The target is a helix-turn-helix protein from Chitinophagaceae, possibly one domain of a longer chain. Its binding site is mostly helical, with a few loop residues, and the binder is an antibody Fv with a heavy chain (HC) and a light chain (LC).

Target sequence: MNALQEEEILKEFGKKLQKLRKAKKLSIRNFAYAAELSVSYVQKLEAGLSNPSYTTLLKIIDTLSVDLNHFASEF

Starting design: VH: EVKLLESGGGLVKPGGSLKLSCTASGIIIFVNSISWVRQIPEKRLEWVASISSDGDTFYPDSVAGRFTISRDNVRNILYLQMSSLRSEDTALYYCARLRPPGYWGQGTLVTVSS VL: DIVMTQAAFSNPVTLGTSASISCRSTKSLLGSDGITYLYWYLQKPGQSPQLLIYQASERNSGVPNRFSSSGSGTDFTLRISRVEAEDVGVYYCAQELENRVTFGGGTKLEIK

The site includes target Arg29, Asn30, Tyr33, Ala34 and Glu36, and a second stretch with Leu58, Lys59, Asp62, Thr63 and Ser65. Binder residues always carry HC or LC, and unlabelled residues are the target's. Numbering is sequential along each chain rather than by an antibody scheme.

All structures and outcomes here are computer predictions, not lab measurements. Each step starts from the baseline, the best design so far, and is compared with it.

Q: What does HC Arg99Asn + LC Tyr39Arg do?

A: The pair is predicted to be harmless, with no gain, so the baseline stays. HC Arg99 lies against Tyr33 and Glu36 and hydrogen-bonds to the Tyr33 backbone, whereas the shorter asparagine bonds to Glu36. LC Arg39 keeps the tyrosine's hydrogen bond to Tyr33 but not its packing. Other HC contacts come and go, and the gains may offset the losses.

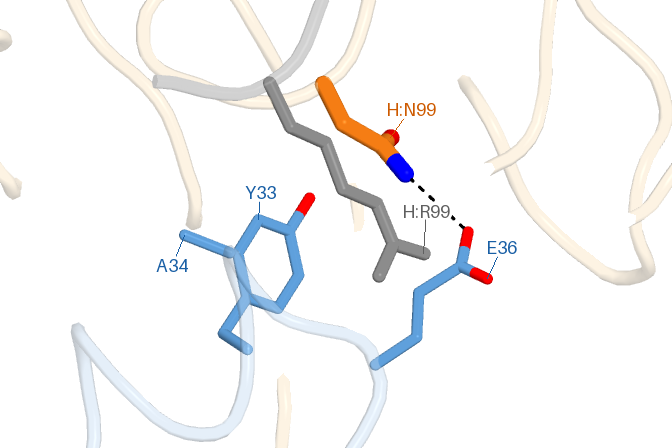
HC Arg99Asn beside target Tyr33, Ala34 and Glu36, with the old side chain gray, the new one orange and target residues blue. Here and below, any dashes link polar atoms that lie close in one sampled model; some don't hold up in repeat predictions, and the text doesn't count them.

Q: How does LC Glu58Lys fare?

A: It scores below the baseline and is dropped. LC Glu58, in CDR-L2, rests against Asn30. The variant cannot be placed reliably, so its contacts are unknown, but a positive charge may be unwelcome near target Lys25.

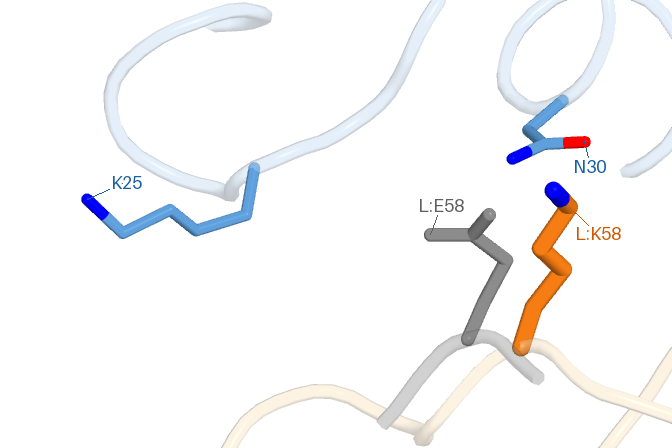
LC Glu58Lys with target Lys25 and Asn30.

Q: What comes of HC Ser53Thr + HC Tyr103Arg?

A: The pair is predicted to be helpful and becomes the baseline. In CDR-H2, the serine's hydrogen bonds to Glu36 and Lys59 give way to glancing contact from threonine. In CDR-H3, arginine keeps the tyrosine's bond to Ser65 and brings a positive charge that may suit nearby Asp62. Elsewhere, HC Ser33 gains a side-chain bond to Glu36 and LC Tyr54 meets Tyr33, while CDR-L1 loosens from Arg29. This step alone cannot assign the credit.

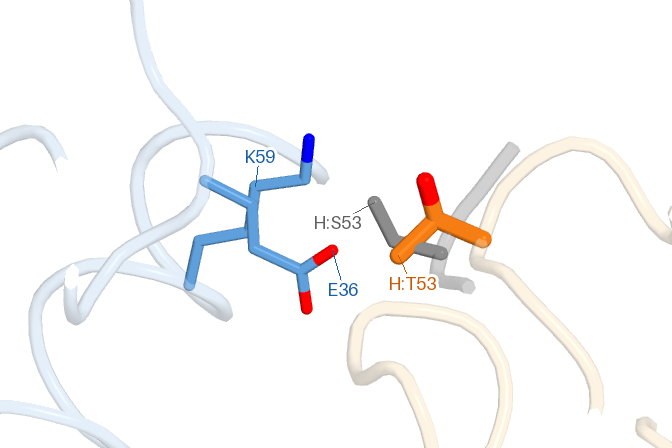
HC Ser53Thr with target Glu36 and Lys59.

Q: Does LC Tyr37Trp make a difference?

A: It scores level with the baseline and is not kept. This CDR-L1 tyrosine only grazes Tyr33. The larger tryptophan ring lies against it, but the added contact brings no predicted benefit.

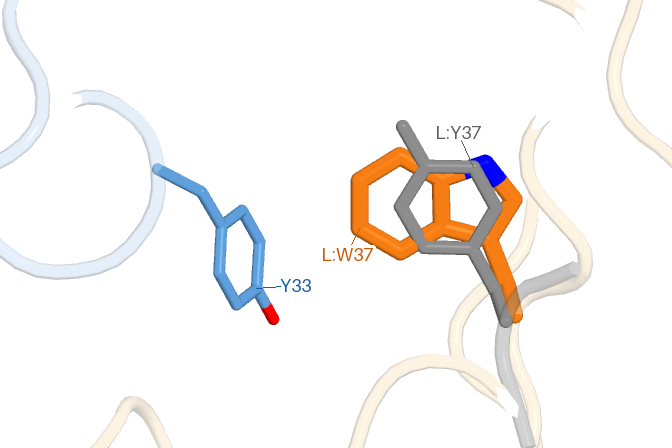
LC Tyr37Trp with target Tyr33.

Q: What happens with HC Ser33Asp?

A: It scores far below the baseline and is discarded. HC Ser33, in CDR-H1, hydrogen-bonds to Glu36 through both backbone and side chain. No dependable structure emerges for the variant, but replacing a hydroxyl donor with a carboxylate probably sets negative charges against each other.

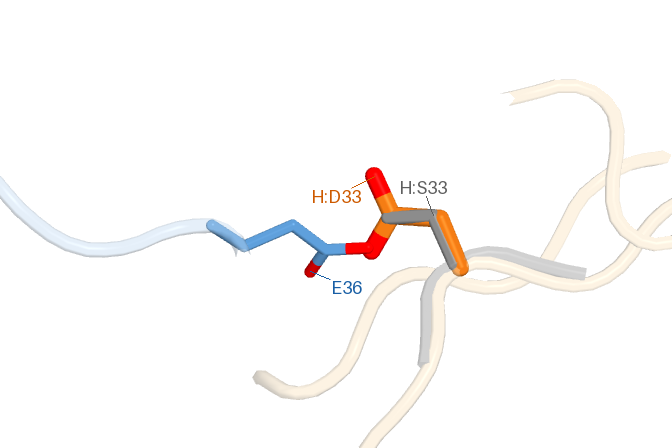
HC Ser33Asp with target Glu36.

Q: How about HC Ile28Gln + HC Pro100Tyr?

A: Together they are predicted to be harmless, and the baseline stands. Glutamine preserves the isoleucine's contact with Leu58 and its backbone bond to Asp62. The tyrosine keeps the proline's contact with Ala34, leaves Tyr33 and reaches Leu26 and Thr63. HC Phe30 and HC Thr53 gain contacts, while HC Arg97, HC Arg103 and LC Tyr39 lose hydrogen bonds, which suggests an even trade.

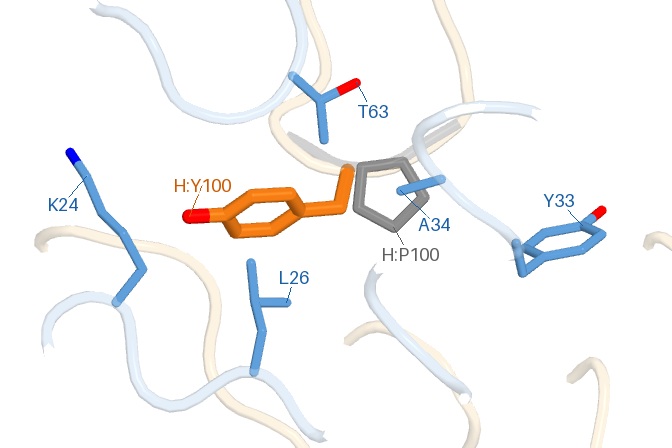
HC Pro100Tyr with target Lys24, Leu26, Tyr33, Ala34 and Thr63.

Q: What is the effect of HC Pro101Lys?

A: It is predicted to be very harmful and is dropped. HC Pro101 sits against Thr63, and its rigid ring may help shape CDR-H3. A flexible, charged lysine could disturb both roles, although the variant's placement is too uncertain to show this.

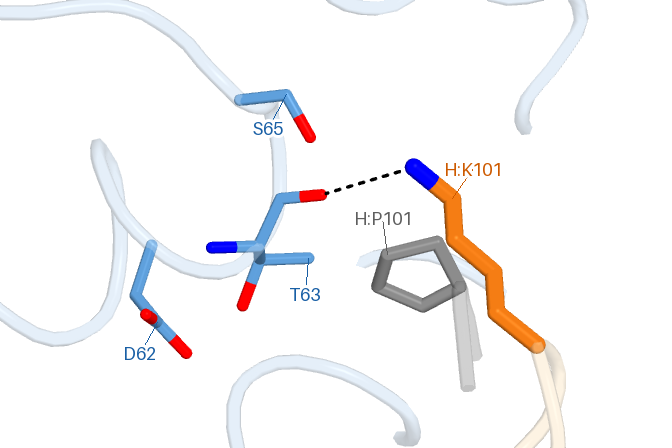
HC Pro101Lys with target Asp62, Thr63 and Ser65.

Q: And HC Pro101Lys + LC Tyr39Arg?

A: This scores below the baseline, which stays. The pair removes the proline next to Thr63 and the tyrosine that touches and hydrogen-bonds to Tyr33. The drop is smaller than with the lysine alone, but without a trustworthy structure the contacts cannot say why.

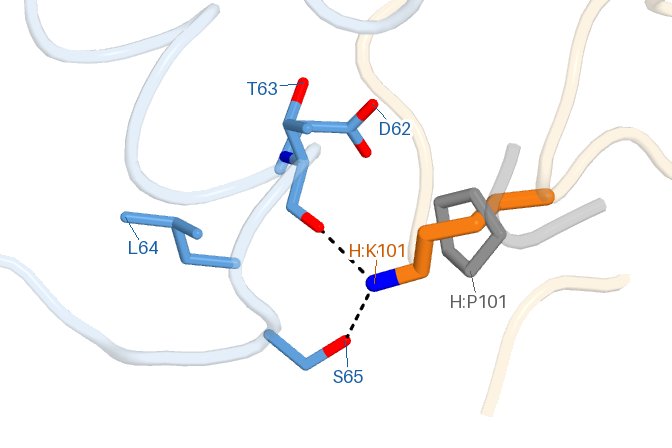
HC Pro101Lys with target Asp62, Thr63, Leu64 and Ser65.

Q: What does LC Ile35Arg do?

A: It scores above the baseline and is carried forward. The CDR-L1 isoleucine hardly reaches Arg29, while arginine lies along Arg29 and Tyr33 and hydrogen-bonds to the Arg29 backbone. This brings positive charges close together, but the longer reach and new bond apparently outweigh the repulsion.

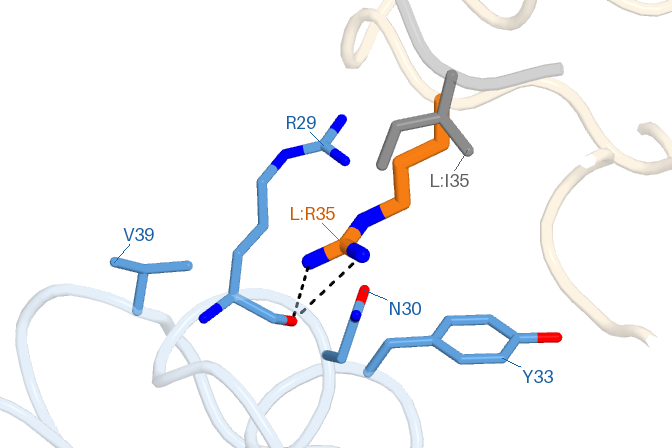
LC Ile35Arg with target Arg29, Asn30, Tyr33 and Val39.

Q: How does HC Val31Ile compare?

A: It is predicted to be harmful, so valine stays. Either side chain at this CDR-H1 position contacts Thr55, Leu58 and Lys59, but in the variant HC Pro101 loses touch with Thr63. The extra carbon may nudge a close fit out of place.

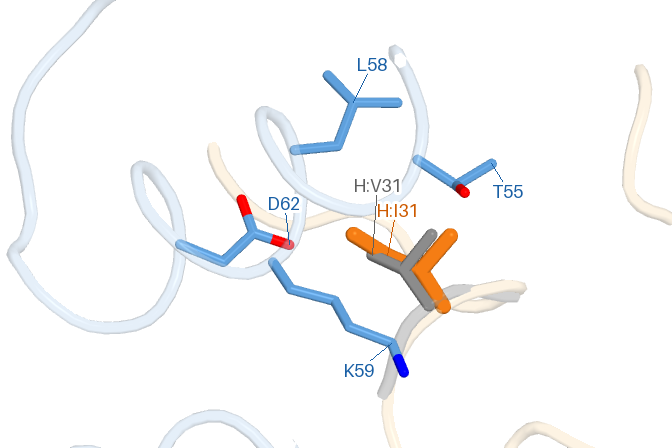
HC Val31Ile with target Thr55, Leu58, Lys59 and Asp62.

Q: What follows from HC Ile27Asn?

A: The variant scores far above the baseline and replaces it. The isoleucine presses a hydrophobic side chain against charged Asp62, whereas asparagine merely brushes Asp67. The rest of CDR-H1 resettles: HC Ile28 gives up Leu58 and its backbone bond to Asp62 to rest against Asp62 instead, and HC Ile29 takes over Leu58. HC Asn32 bonds to the Ala35 backbone, and HC Val31 leaves Thr55. The gain probably comes from this rearrangement more than from any contact of the asparagine itself.

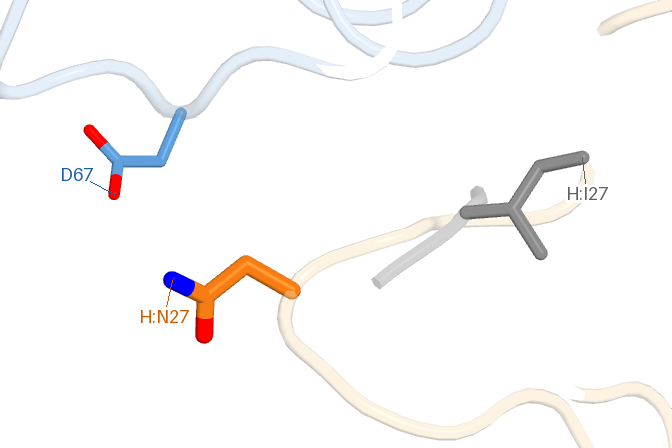
HC Ile27Asn with target Asp67, the old binder laid onto the new pose.

Q: What happens with HC Pro101Val + LC Tyr54Gly?

A: The pair falls far below the baseline and is discarded. It removes the proline against Thr63 and a framework aromatic ring that covers Asn30 and Tyr33, where glycine offers no side chain. The variant has no reliable modelled position, and either loss could be responsible.

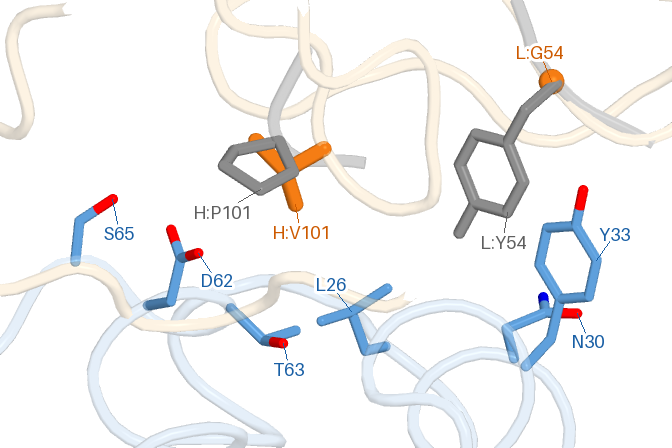
HC Pro101Val + LC Tyr54Gly laid onto the earlier design's pose, with target Leu26, Asn30, Tyr33, Asp62, Thr63 and Ser65.

Q: How does HC Arg103Gln + LC Tyr37Leu fare?

A: It is predicted to be harmful and is not kept. By now HC Arg103 forms a salt bridge with Asp62 and hydrogen-bonds to that residue's backbone and to Ser65. Neutral glutamine only skims Asp62, and HC Arg97 loses its own salt bridge there. LC Leu37 fits against Tyr33 more closely than the tyrosine, and LC Gln55 gains a bond to Asn30. Lost charge pairing is the likelier cause, though neither change is tested alone.

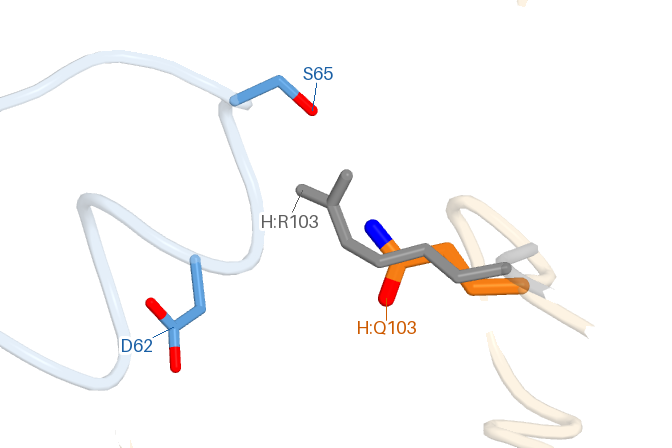
HC Arg103Gln with target Asp62 and Ser65.

Q: What about HC Thr53Ser, a return to the starting residue?

A: It scores about the same, so threonine stays. Threonine touches and hydrogen-bonds to Lys59, while serine bonds to Glu36. HC Asn32 shifts the opposite way, from Ala35 and Glu36 to the Lys59 backbone. Either small hydroxyl residue seems to serve, which suggests that HC Tyr103Arg drove the earlier paired gain, although the baseline has since changed.

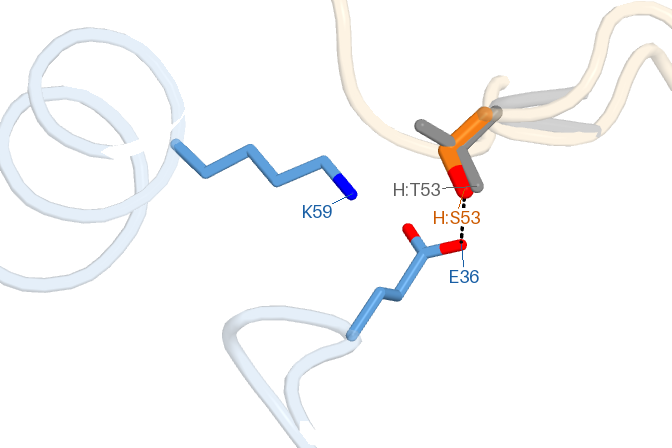
HC Thr53Ser with target Glu36 and Lys59.

Q: What comes of LC Gly34Asp?

A: It is predicted to be harmless but is not adopted. The CDR-L1 glycine scarcely meets Arg29, and the aspartate hydrogen-bonds to it through its own backbone. No salt bridge appears, which may be why the opposite charge adds nothing.

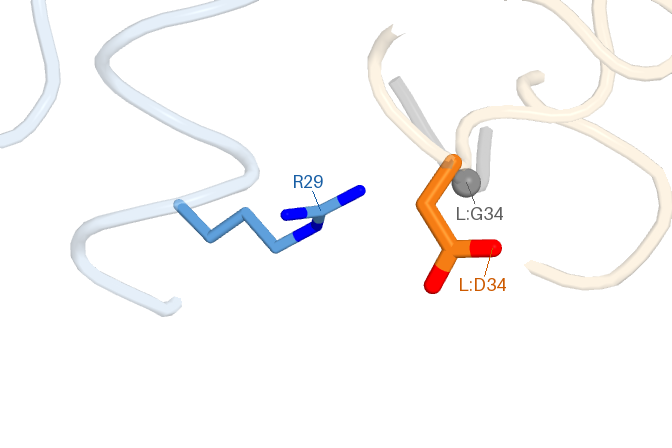
LC Gly34Asp with target Arg29.

Q: What is the effect of HC Pro100Val?

A: It scores below the baseline, and proline remains. Valine keeps the contact with Ala34 but trades Tyr33 for Leu26. LC Tyr39 loses its hydrogen bond to Tyr33, and LC Tyr54 and LC Gln55 come away from that residue, despite small gains elsewhere. Tyrosine at HC 100 also left Tyr33 yet was tolerated in a paired change, so the wider loosening around Tyr33 may be what matters.

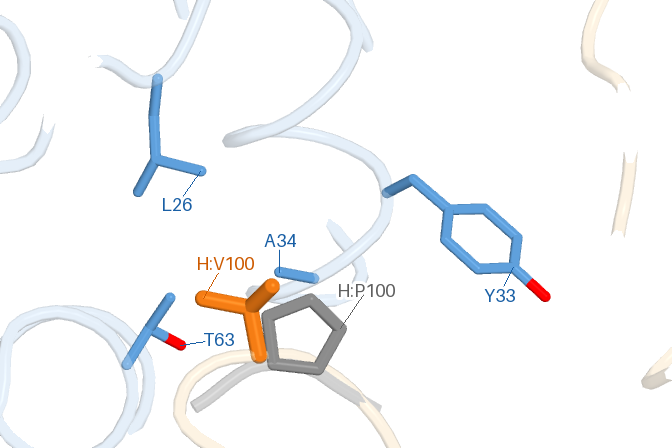
HC Pro100Val with target Leu26, Tyr33, Ala34 and Thr63.

Q: How does LC Glu58Gln compare?

A: It scores level with the baseline and is not kept. Glutamine touches and hydrogen-bonds to Asn30 just as glutamate does. A negative charge therefore seems unnecessary, and the earlier lysine probably suffered from its positive charge or its shape.

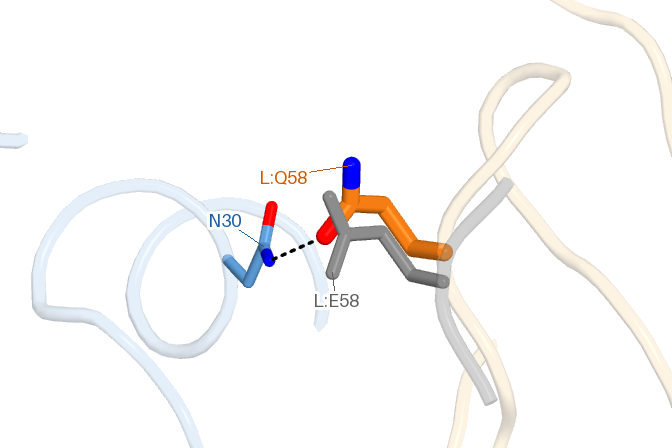
LC Glu58Gln with target Asn30.

The best design overall carries HC Ile27Asn + HC Ser53Thr + HC Tyr103Arg + LC Ile35Arg. It scores far above the start, and its interface is predicted with confidence.

Final design: VH: EVKLLESGGGLVKPGGSLKLSCTASGNIIFVNSISWVRQIPEKRLEWVASISTDGDTFYPDSVAGRFTISRDNVRNILYLQMSSLRSEDTALYYCARLRPPGRWGQGTLVTVSS VL: DIVMTQAAFSNPVTLGTSASISCRSTKSLLGSDGRTYLYWYLQKPGQSPQLLIYQASERNSGVPNRFSSSGSGTDFTLRISRVEAEDVGVYYCAQELENRVTFGGGTKLEIK

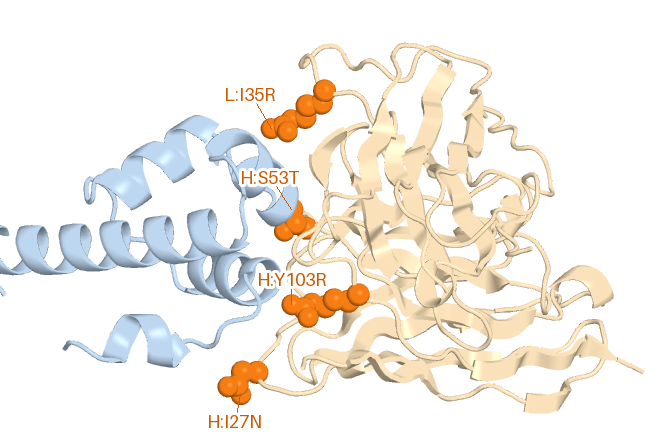
The whole final complex, target pale blue and binder pale orange, with side chains that differ from the start as orange spheres.

The predictions favor a binder that meets the target's acidic residues with positive charge or hydrogen-bond donors. Arginines at HC 97 and HC 103 pair with Asp62, while HC Asn32 and HC Ser33 bond to Glu36, with serine or threonine nearby at HC 53. Along the helix bearing Leu58, they favor hydrophobic residues at HC 29 and HC 31, with valine preferred to isoleucine at the latter. At HC 27, polar asparagine does much better than isoleucine.

They also favor enclosing Tyr33 with HC Arg99, HC Pro100, the tyrosines at LC 39 and LC 54, and a long arginine at LC 35 that also reaches Arg29. Proline at HC 101 suits Thr63, and either glutamate or glutamine at LC 58 suits Asn30.

The changes predicted to be worth avoiding are aspartate at HC 33, lysine at HC 101 or LC 58, and valine at HC 100. Removing HC Arg103 or LC Tyr54 also looks risky, though that evidence comes only from paired changes.